# Tuning an antibody against a small Bacillaceae protein

The target is UPF0349 protein AJ85_18465, from Bacillaceae: MRPIIEFCLSNLASGSQKAMEELEKDPNFDIIEYGCTSNCGSCAHDLFALVNGEYVAGDTPEELVENIYQHLEENPMF

The starting binder is an antibody Fv: VH: EVQLVESGGGLVQPGGSLRLSCAASGFTISSYAMHWVRQAPGKGLEWVASINLKRGSTYYADSVKGRFTISADTSKNTAYLQMNSLRAEDTAVYYCARFLPPFPDEDDDDNDYWGQGTLVTVSS VL: DIQMTQSPSSLSASVGDRVTITCRASQSPYRPFAWYQQKPGKAPKLLIYSNTSLASGVPSRFSGSRSGTDFTLTISSLQPEDFATYYCQQRRFFKGGATFGQGTKVEIK

In silico complex, binder last:
Amino acid sequence: MRPIIEFCLSNLASGSQKAMEELEKDPNFDIIEYGCTSNCGSCAHDLFALVNGEYVAGDTPEELVENIYQHLEENPMF
Amino acid sequence: EVQLVESGGGLVQPGGSLRLSCAASGFTISSYAMHWVRQAPGKGLEWVASINLKRGSTYYADSVKGRFTISADTSKNTAYLQMNSLRAEDTAVYYCARFLPPFPDEDDDDNDYWGQGTLVTVSS
Amino acid sequence: DIQMTQSPSSLSASVGDRVTITCRASQSPYRPFAWYQQKPGKAPKLLIYSNTSLASGVPSRFSGSRSGTDFTLTISSLQPEDFATYYCQQRRFFKGGATFGQGTKVEIK
């Protein structure tokens, strides 16, 4: 089963675009862009994504990608 | 030209200590992560420790945690590995490395840099 | 701990042969793979990063690919300078470390 990684469009515009592009290189991820969620208010400070529905954040695109990988390793799918 | 030069290897008794140095030239280590990787004689590569100087964080393999300390002196452009409570299984060639960054700039040359290694022998 | 298992552990080949080395991750393989070449008495040299990308100065006869949990290094036409030991690696960038496979020695037949 492939992980679902969701990026908010406003957060992409604020800086998470490079993280999404890095993960898109790997066909084992389902990458979804969406217009707005309850977490969009957080984008003023954090780059973030939802990884299988859970909030994961980083200060830079590189840190966000690393935290996404770490989250997946710590939270294996059913 | 980027170069990494390890020094400080040698023969040491079990329970002893040794400090390795990794002198860098051609780049400023404060903007990178620096790594130590070891290779026991006739064996494969094993990551040992990392220091992210941009973020000020350190990481260790479970096999060395609590015994080894990675550090750096940015004024000397040098990374260090302090090895305490040494064991026979720590015998290896120790390499320092700068791995290719995750999102390389257009100016990056898409490569790692490694030193030539320094031999540490732990034997009674 | 992620373990990387390479196969074969050694192989013999002739100049001009197509050589394939496989690496399998023991856990979720979401992190990208790298491949290294190492000659005796020398430091490892990066060949492939991000699963498929060639490092600077690496000849195009080297290629990387992924199929599920299996990562493959291919040398399309083996040259005399390619006799070496090859390691796969998963990389971590800001959280520390790397995990290496146990190595594959490529020998002249």

Binder residues carry HC (heavy chain) or LC (light chain), and unprefixed residues are the target's. Numbering runs sequentially along each chain.

The site is largely helical and strongly acidic, with E22, E62, E63, E66 and E73 all meeting the antibody. Hydrophobic footholds lie at P61 and V65, and around P3, F29, Y69 and L72. All structures and binding changes here are computed from modelled complexes rather than measured.

## 1. What does HC P102→L / LC R92→K do?

HC P102, in CDR-H3, rests against E62, while LC R92, in CDR-L3, forms a salt bridge with E73. Predicted binding is much stronger, and this variant becomes the current lead.

HC L102 reaches E22 and V65 as well as E62. LC K92 trades the bridge for contact with E66, and LC F93 meets E62. Leucine may cover the hydrophobic foothold better, though neither mutation is tested alone.

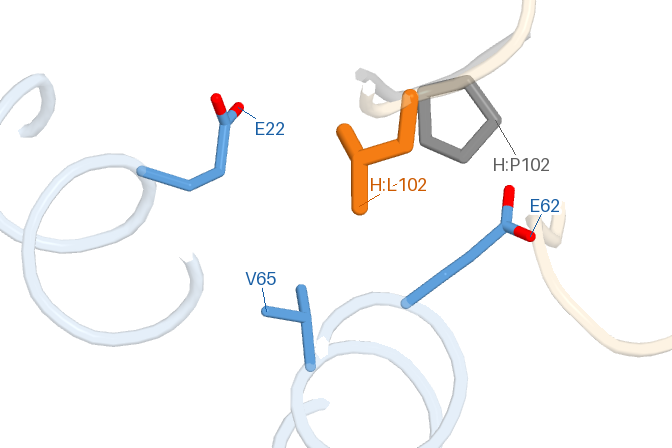
HC P102→L beside E22, E62 and V65, with the old side chain gray, the new one orange and target residues blue. In every panel, a dashed line is a polar contact in that particular model; the discussion ignores those that don't recur across predictions.

## 2. How does HC L100→R fare?

HC L100, in CDR-H3, has no lasting contact with the target. Predicted affinity rises, so the mutation is kept.

The arginine makes no steady contact either, but LC R31 now packs against E73 and LC S50 hydrogen-bonds to E22. Added positive charge may suit the acidic surface, or the loops may settle differently.

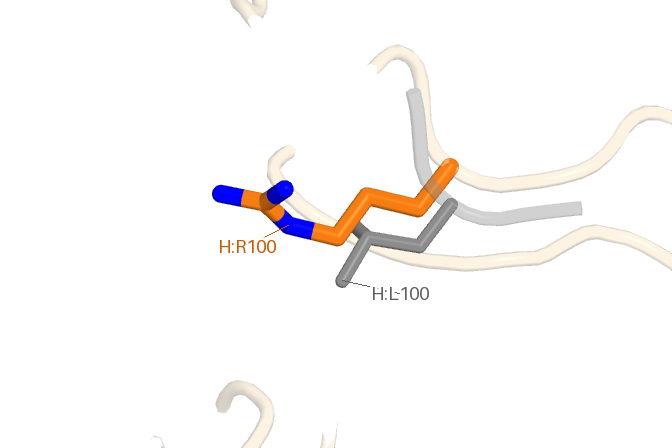
HC L100→R, with no target residue near enough to show.

## 3. What comes of HC R55→S / HC F103→I?

HC R55, in CDR-H2, forms salt bridges with D59 and E63. HC F103, in CDR-H3, lies across K18, E22, P61, E62 and V65. Predicted binding is weaker, and the current lead stays.

Serine loses both bridges, isoleucine misses V65, and LC K92 and LC F93 let go of E66 and E62, respectively. Lost charge or thinner packing could be responsible.

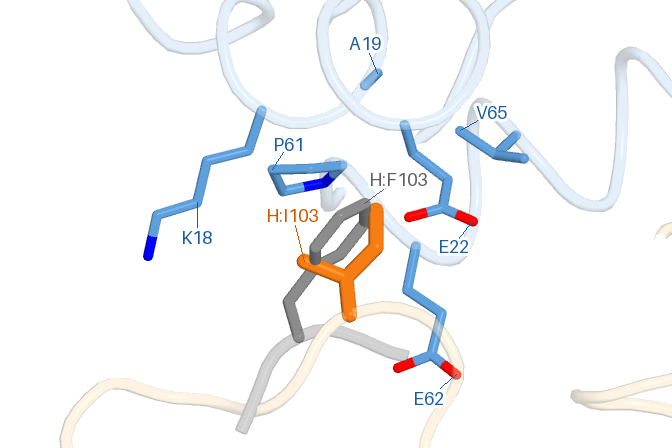
HC F103→I with K18, A19, E22, P61, E62 and V65.

## 4. What about HC R55→M / LC K92→R / LC F94→L?

HC R55 pairs with D59 and E63, while in CDR-L3, LC K92 touches E66 and LC F94 touches E63. The combination is predicted to be tolerated, with no clear gain, and is not kept.

Methionine drops the bridges and LC F93 leaves E62, but LC R92 bridges to E73 and LC L94 meets E62, E63 and E66. Gains and losses may cancel, or these contacts may matter little.

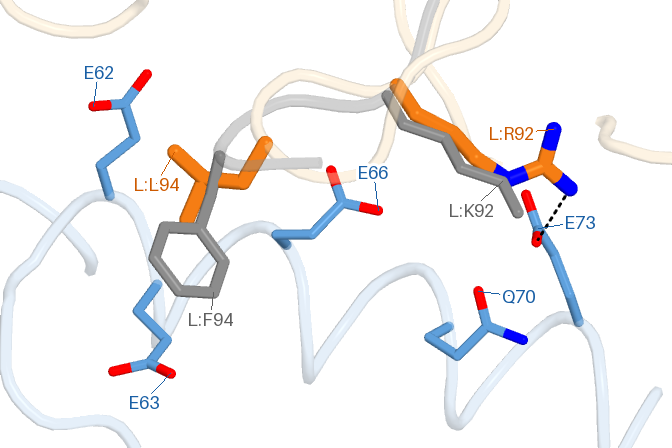
LC K92→R / LC F94→L with E62, E63, E66, Q70 and E73.

## 5. What happens with HC F103→L / LC Y30→V / LC F93→I?

HC F103 covers the patch around P61 and V65, and LC Y30, in CDR-L1, sits against P3, F29 and L72. LC F93 touches E62 and Y69, its backbone hydrogen-bonding to E66. Predicted affinity falls sharply.

HC L103 gains a backbone bond to E62 but loses K18 and V65. LC V30 only grazes D26 and Y69, and LC I93 loses Y69. The smaller side chains probably cannot cover what the three rings did.

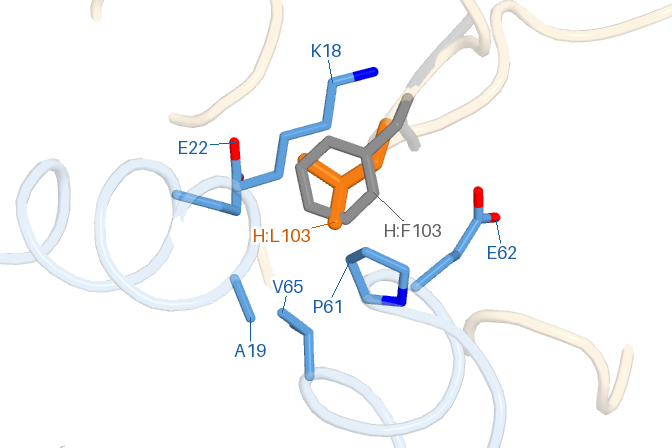
HC F103→L with K18, A19, E22, P61, E62 and V65.

## 6. How does CDR-L1 take LC Y30→F / LC R31→N?

LC Y30 contacts P3, F29 and L72, while LC R31 bridges E66 and E73 and leans on Y69. By the model, this variant is far less likely to bind.

The antibody cannot be placed reliably, so its new contacts are unknown. Removing a positive charge between two glutamates is a plausible cause, though the missing tyrosine hydroxyl could contribute.

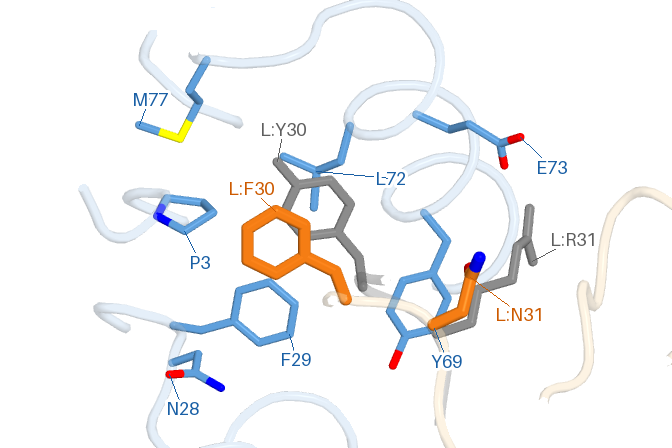
LC Y30→F / LC R31→N with P3, N28, F29, Y69, L72, E73 and M77.

## 7. What does LC F93→N change?

LC F93 packs against E62 and Y69 and bonds to E66 through its backbone. Predicted binding weakens.

Asparagine only rests against E66. Elsewhere, LC S53 gains a hydrogen bond to K25, but HC L102 loses its backbone bond to E62, and LC K92 and LC F94 lose their packing. The ring may help seat its neighbours.

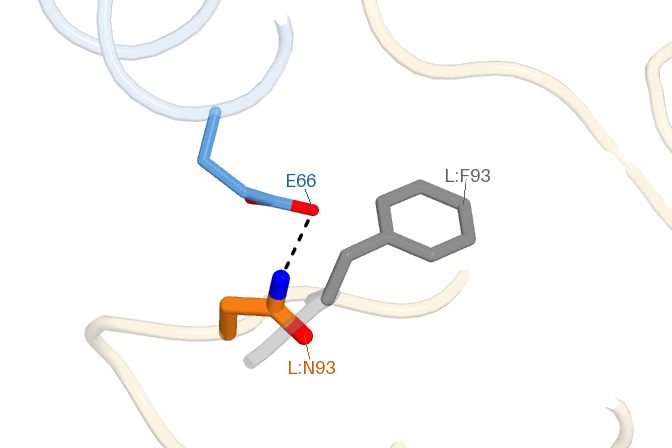
LC F93→N near E66, with the old binder laid onto the new pose.

## 8. Where does LC R31→P lead?

LC R31 holds salt bridges to E66 and E73 and lies against Y69. The mutation is predicted to be severely damaging.

Proline merely brushes Y69 and E73, and LC F93 loses its backbone bond to E66. A new bridge from HC R55 to E66 does not make up the loss. Arginine's charge and reach probably matter here, and proline may also distort the loop.

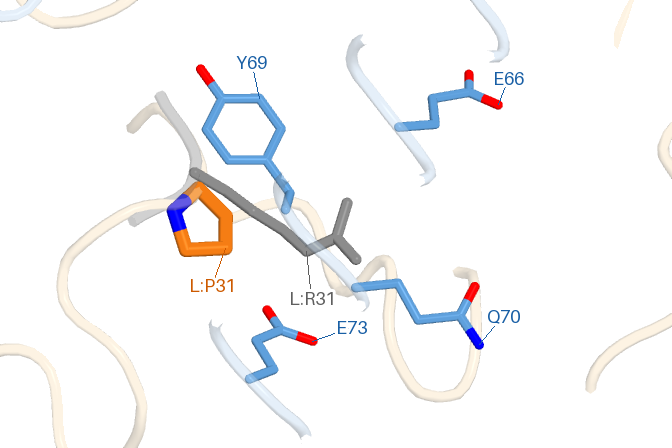
LC R31→P with E66, Y69, Q70 and E73.

## 9. What is the effect of LC F94→K?

LC F94 rests against E63. With lysine there, predicted affinity falls.

The new side chain touches E66 instead, without forming a salt bridge. Even among acidic residues, an unpaired positive charge seems a poor exchange for hydrophobic packing.

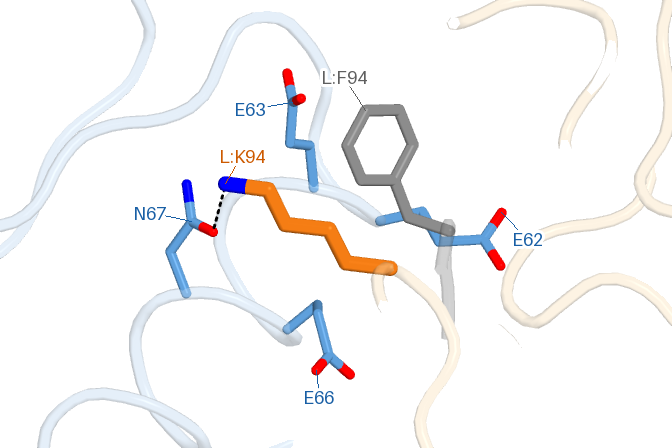
LC F94→K with E62, E63, E66 and N67.

## 10. How does HC R55→K compare?

HC R55 forms salt bridges with D59 and E63. Predicted binding is essentially unchanged, and the current lead keeps arginine.

Lysine retains the charge but finds no steady partner, which suggests that these bridges contribute little.

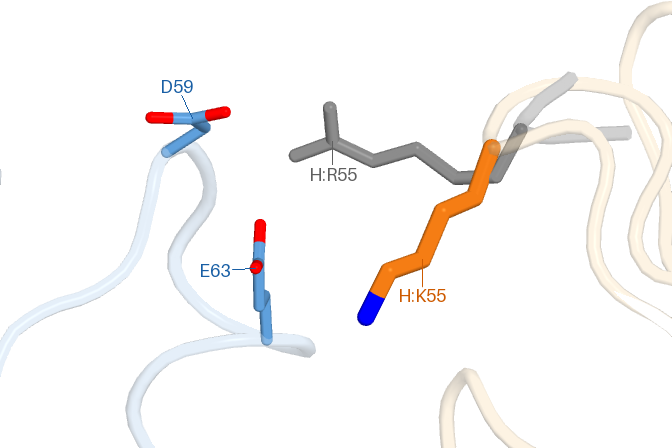
HC R55→K with D59 and E63.

## 11. What follows from LC F93→Q / LC F94→K?

LC F93 contacts E62, E66 and Y69, and LC F94 contacts E63. The model makes this variant less likely to bind.

Glutamine touches only E66, lysine has no lasting contact, and LC K95 slips off E66. As with the single mutations here, polar side chains appear to pack less well than the rings.

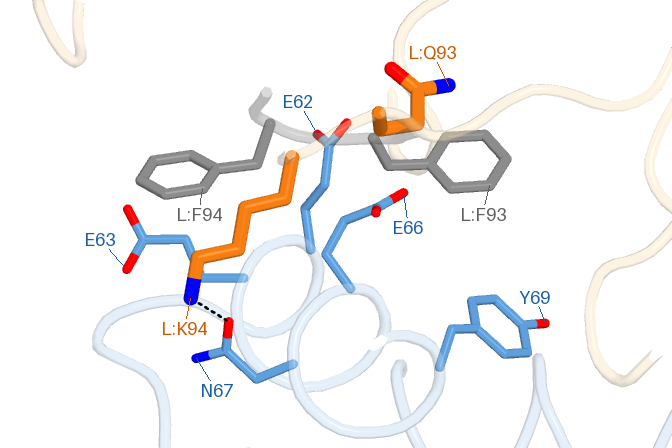
LC F93→Q / LC F94→K with E62, E63, E66, N67 and Y69.

## 12. What about HC R55→Y / HC L102→P / LC A98→S?

HC R55 bridges D59 and E63. HC L102 covers E22, E62 and V65, with a backbone bond to E62, while LC A98, in CDR-L3, has no steady contact. Predicted binding is much weaker.

Tyrosine meets T60 and hydrogen-bonds to E62, serine stays unengaged, and proline only skims E22 and E62. LC S50 also loses its bond to E22. Proline lacks both leucine's reach and a backbone NH, making it a likely contributor, consistent with variant 1, though its effect is not isolated.

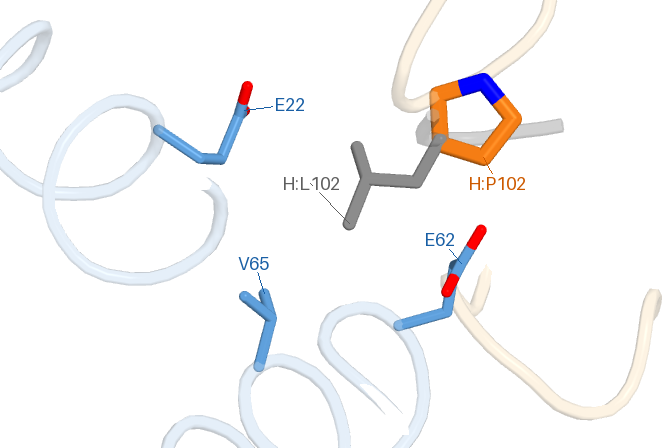
HC L102→P with E22, E62 and V65.

## 13. How does HC P101→M / LC Y30→K / LC S53→G fare?

HC P101 grazes E62, and LC S53, in CDR-L2, grazes K25. LC Y30 packs against P3, F29 and L72. Predicted affinity falls steeply.

Methionine still only brushes E62, and glycine has no steady contact. LC K30 leaves the hydrophobic patch for faint contact with D26 and Y69. Uncovering that patch, as in variant 5, may explain part of the loss.

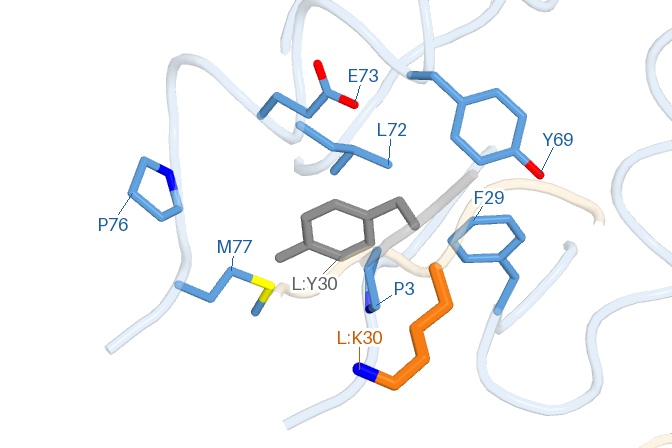
LC Y30→K with P3, F29, Y69, L72, E73, P76 and M77.

## 14. What does LC S50→P do?

LC S50, in CDR-L2, hydrogen-bonds to E22. This mutation is predicted to be highly damaging.

Proline makes no lasting contact. The lost bond may matter, but so large an effect could also reflect a strained backbone.

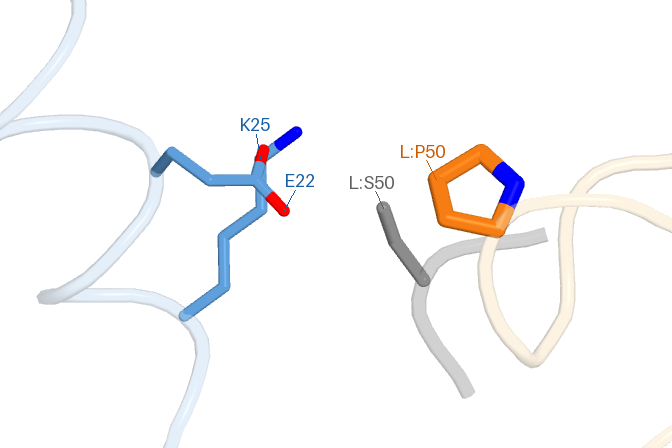
LC S50→P with E22 and K25.

## 15. What comes of HC A33→W / LC F33→V / LC S53→N?

Neither HC A33, in CDR-H1, nor LC F33, in CDR-L1, steadily touches the target, and LC S53 only skims K25. Predicted binding is stronger, making this the current lead.

Tryptophan brushes E62, valine stays unengaged, and asparagine still skims K25. LC S28 gains contact with E73, and LC R66 with N28. However, HC R55 loses its E63 bridge, HC L102 its backbone bond and HC F103 its V65 contact, while HC R100 nears the like-charged K25. These contacts do not readily explain the gain.

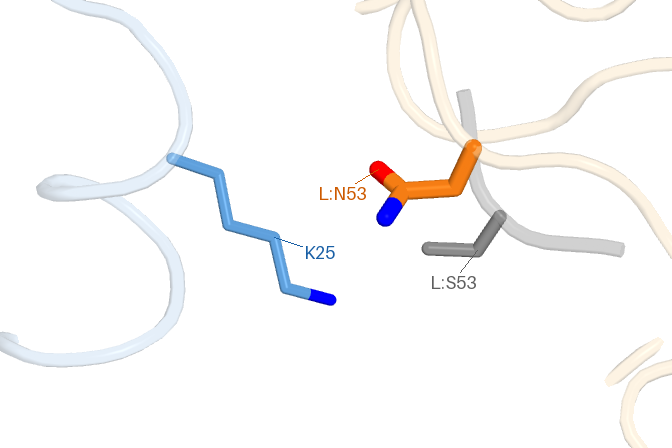
LC S53→N beside K25.

## The resulting design

Variant 15 is the best overall, with a confidently modelled interface and much stronger predicted binding than the start. It carries HC A33→W / HC L100→R / HC P102→L / LC F33→V / LC S53→N / LC R92→K.

Its sequence is: VH: EVQLVESGGGLVQPGGSLRLSCAASGFTISSYWMHWVRQAPGKGLEWVASINLKRGSTYYADSVKGRFTISADTSKNTAYLQMNSLRAEDTAVYYCARFRPLFPDEDDDDNDYWGQGTLVTVSS VL: DIQMTQSPSSLSASVGDRVTITCRASQSPYRPVAWYQQKPGKAPKLLIYSNTNLASGVPSRFSGSRSGTDFTLTISSLQPEDFATYYCQQRKFFKGGATFGQGTKVEIK

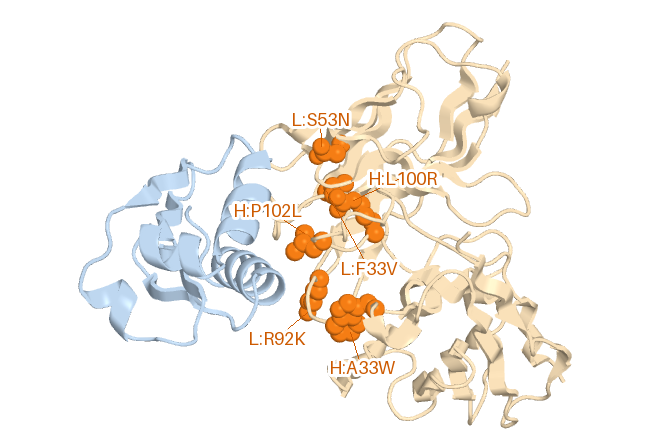
The whole final complex, with the target pale blue, the binder pale orange and side chains that differ from the start as orange spheres.

## What does this target want?

The predictions favor well-placed positive charge, above all LC R31 between E66 and E73. Arginine also beats leucine at HC 100, apparently indirectly, whereas the salt bridges of HC R55 look dispensable.

They also favor hydrophobic bulk, with phenylalanine preferred over the polar replacements tried at LC 93 and LC 94. Combined mutations suggest, less directly, keeping HC L102 against V65, HC F103 against P61, and LC Y30 over P3, F29 and L72. At LC 50, a small hydrogen-bond donor appears to suit E22.

By the model, the things to avoid are proline at LC 31, LC 50 and probably HC 102, and trading a packed ring for lysine simply because the target is acidic.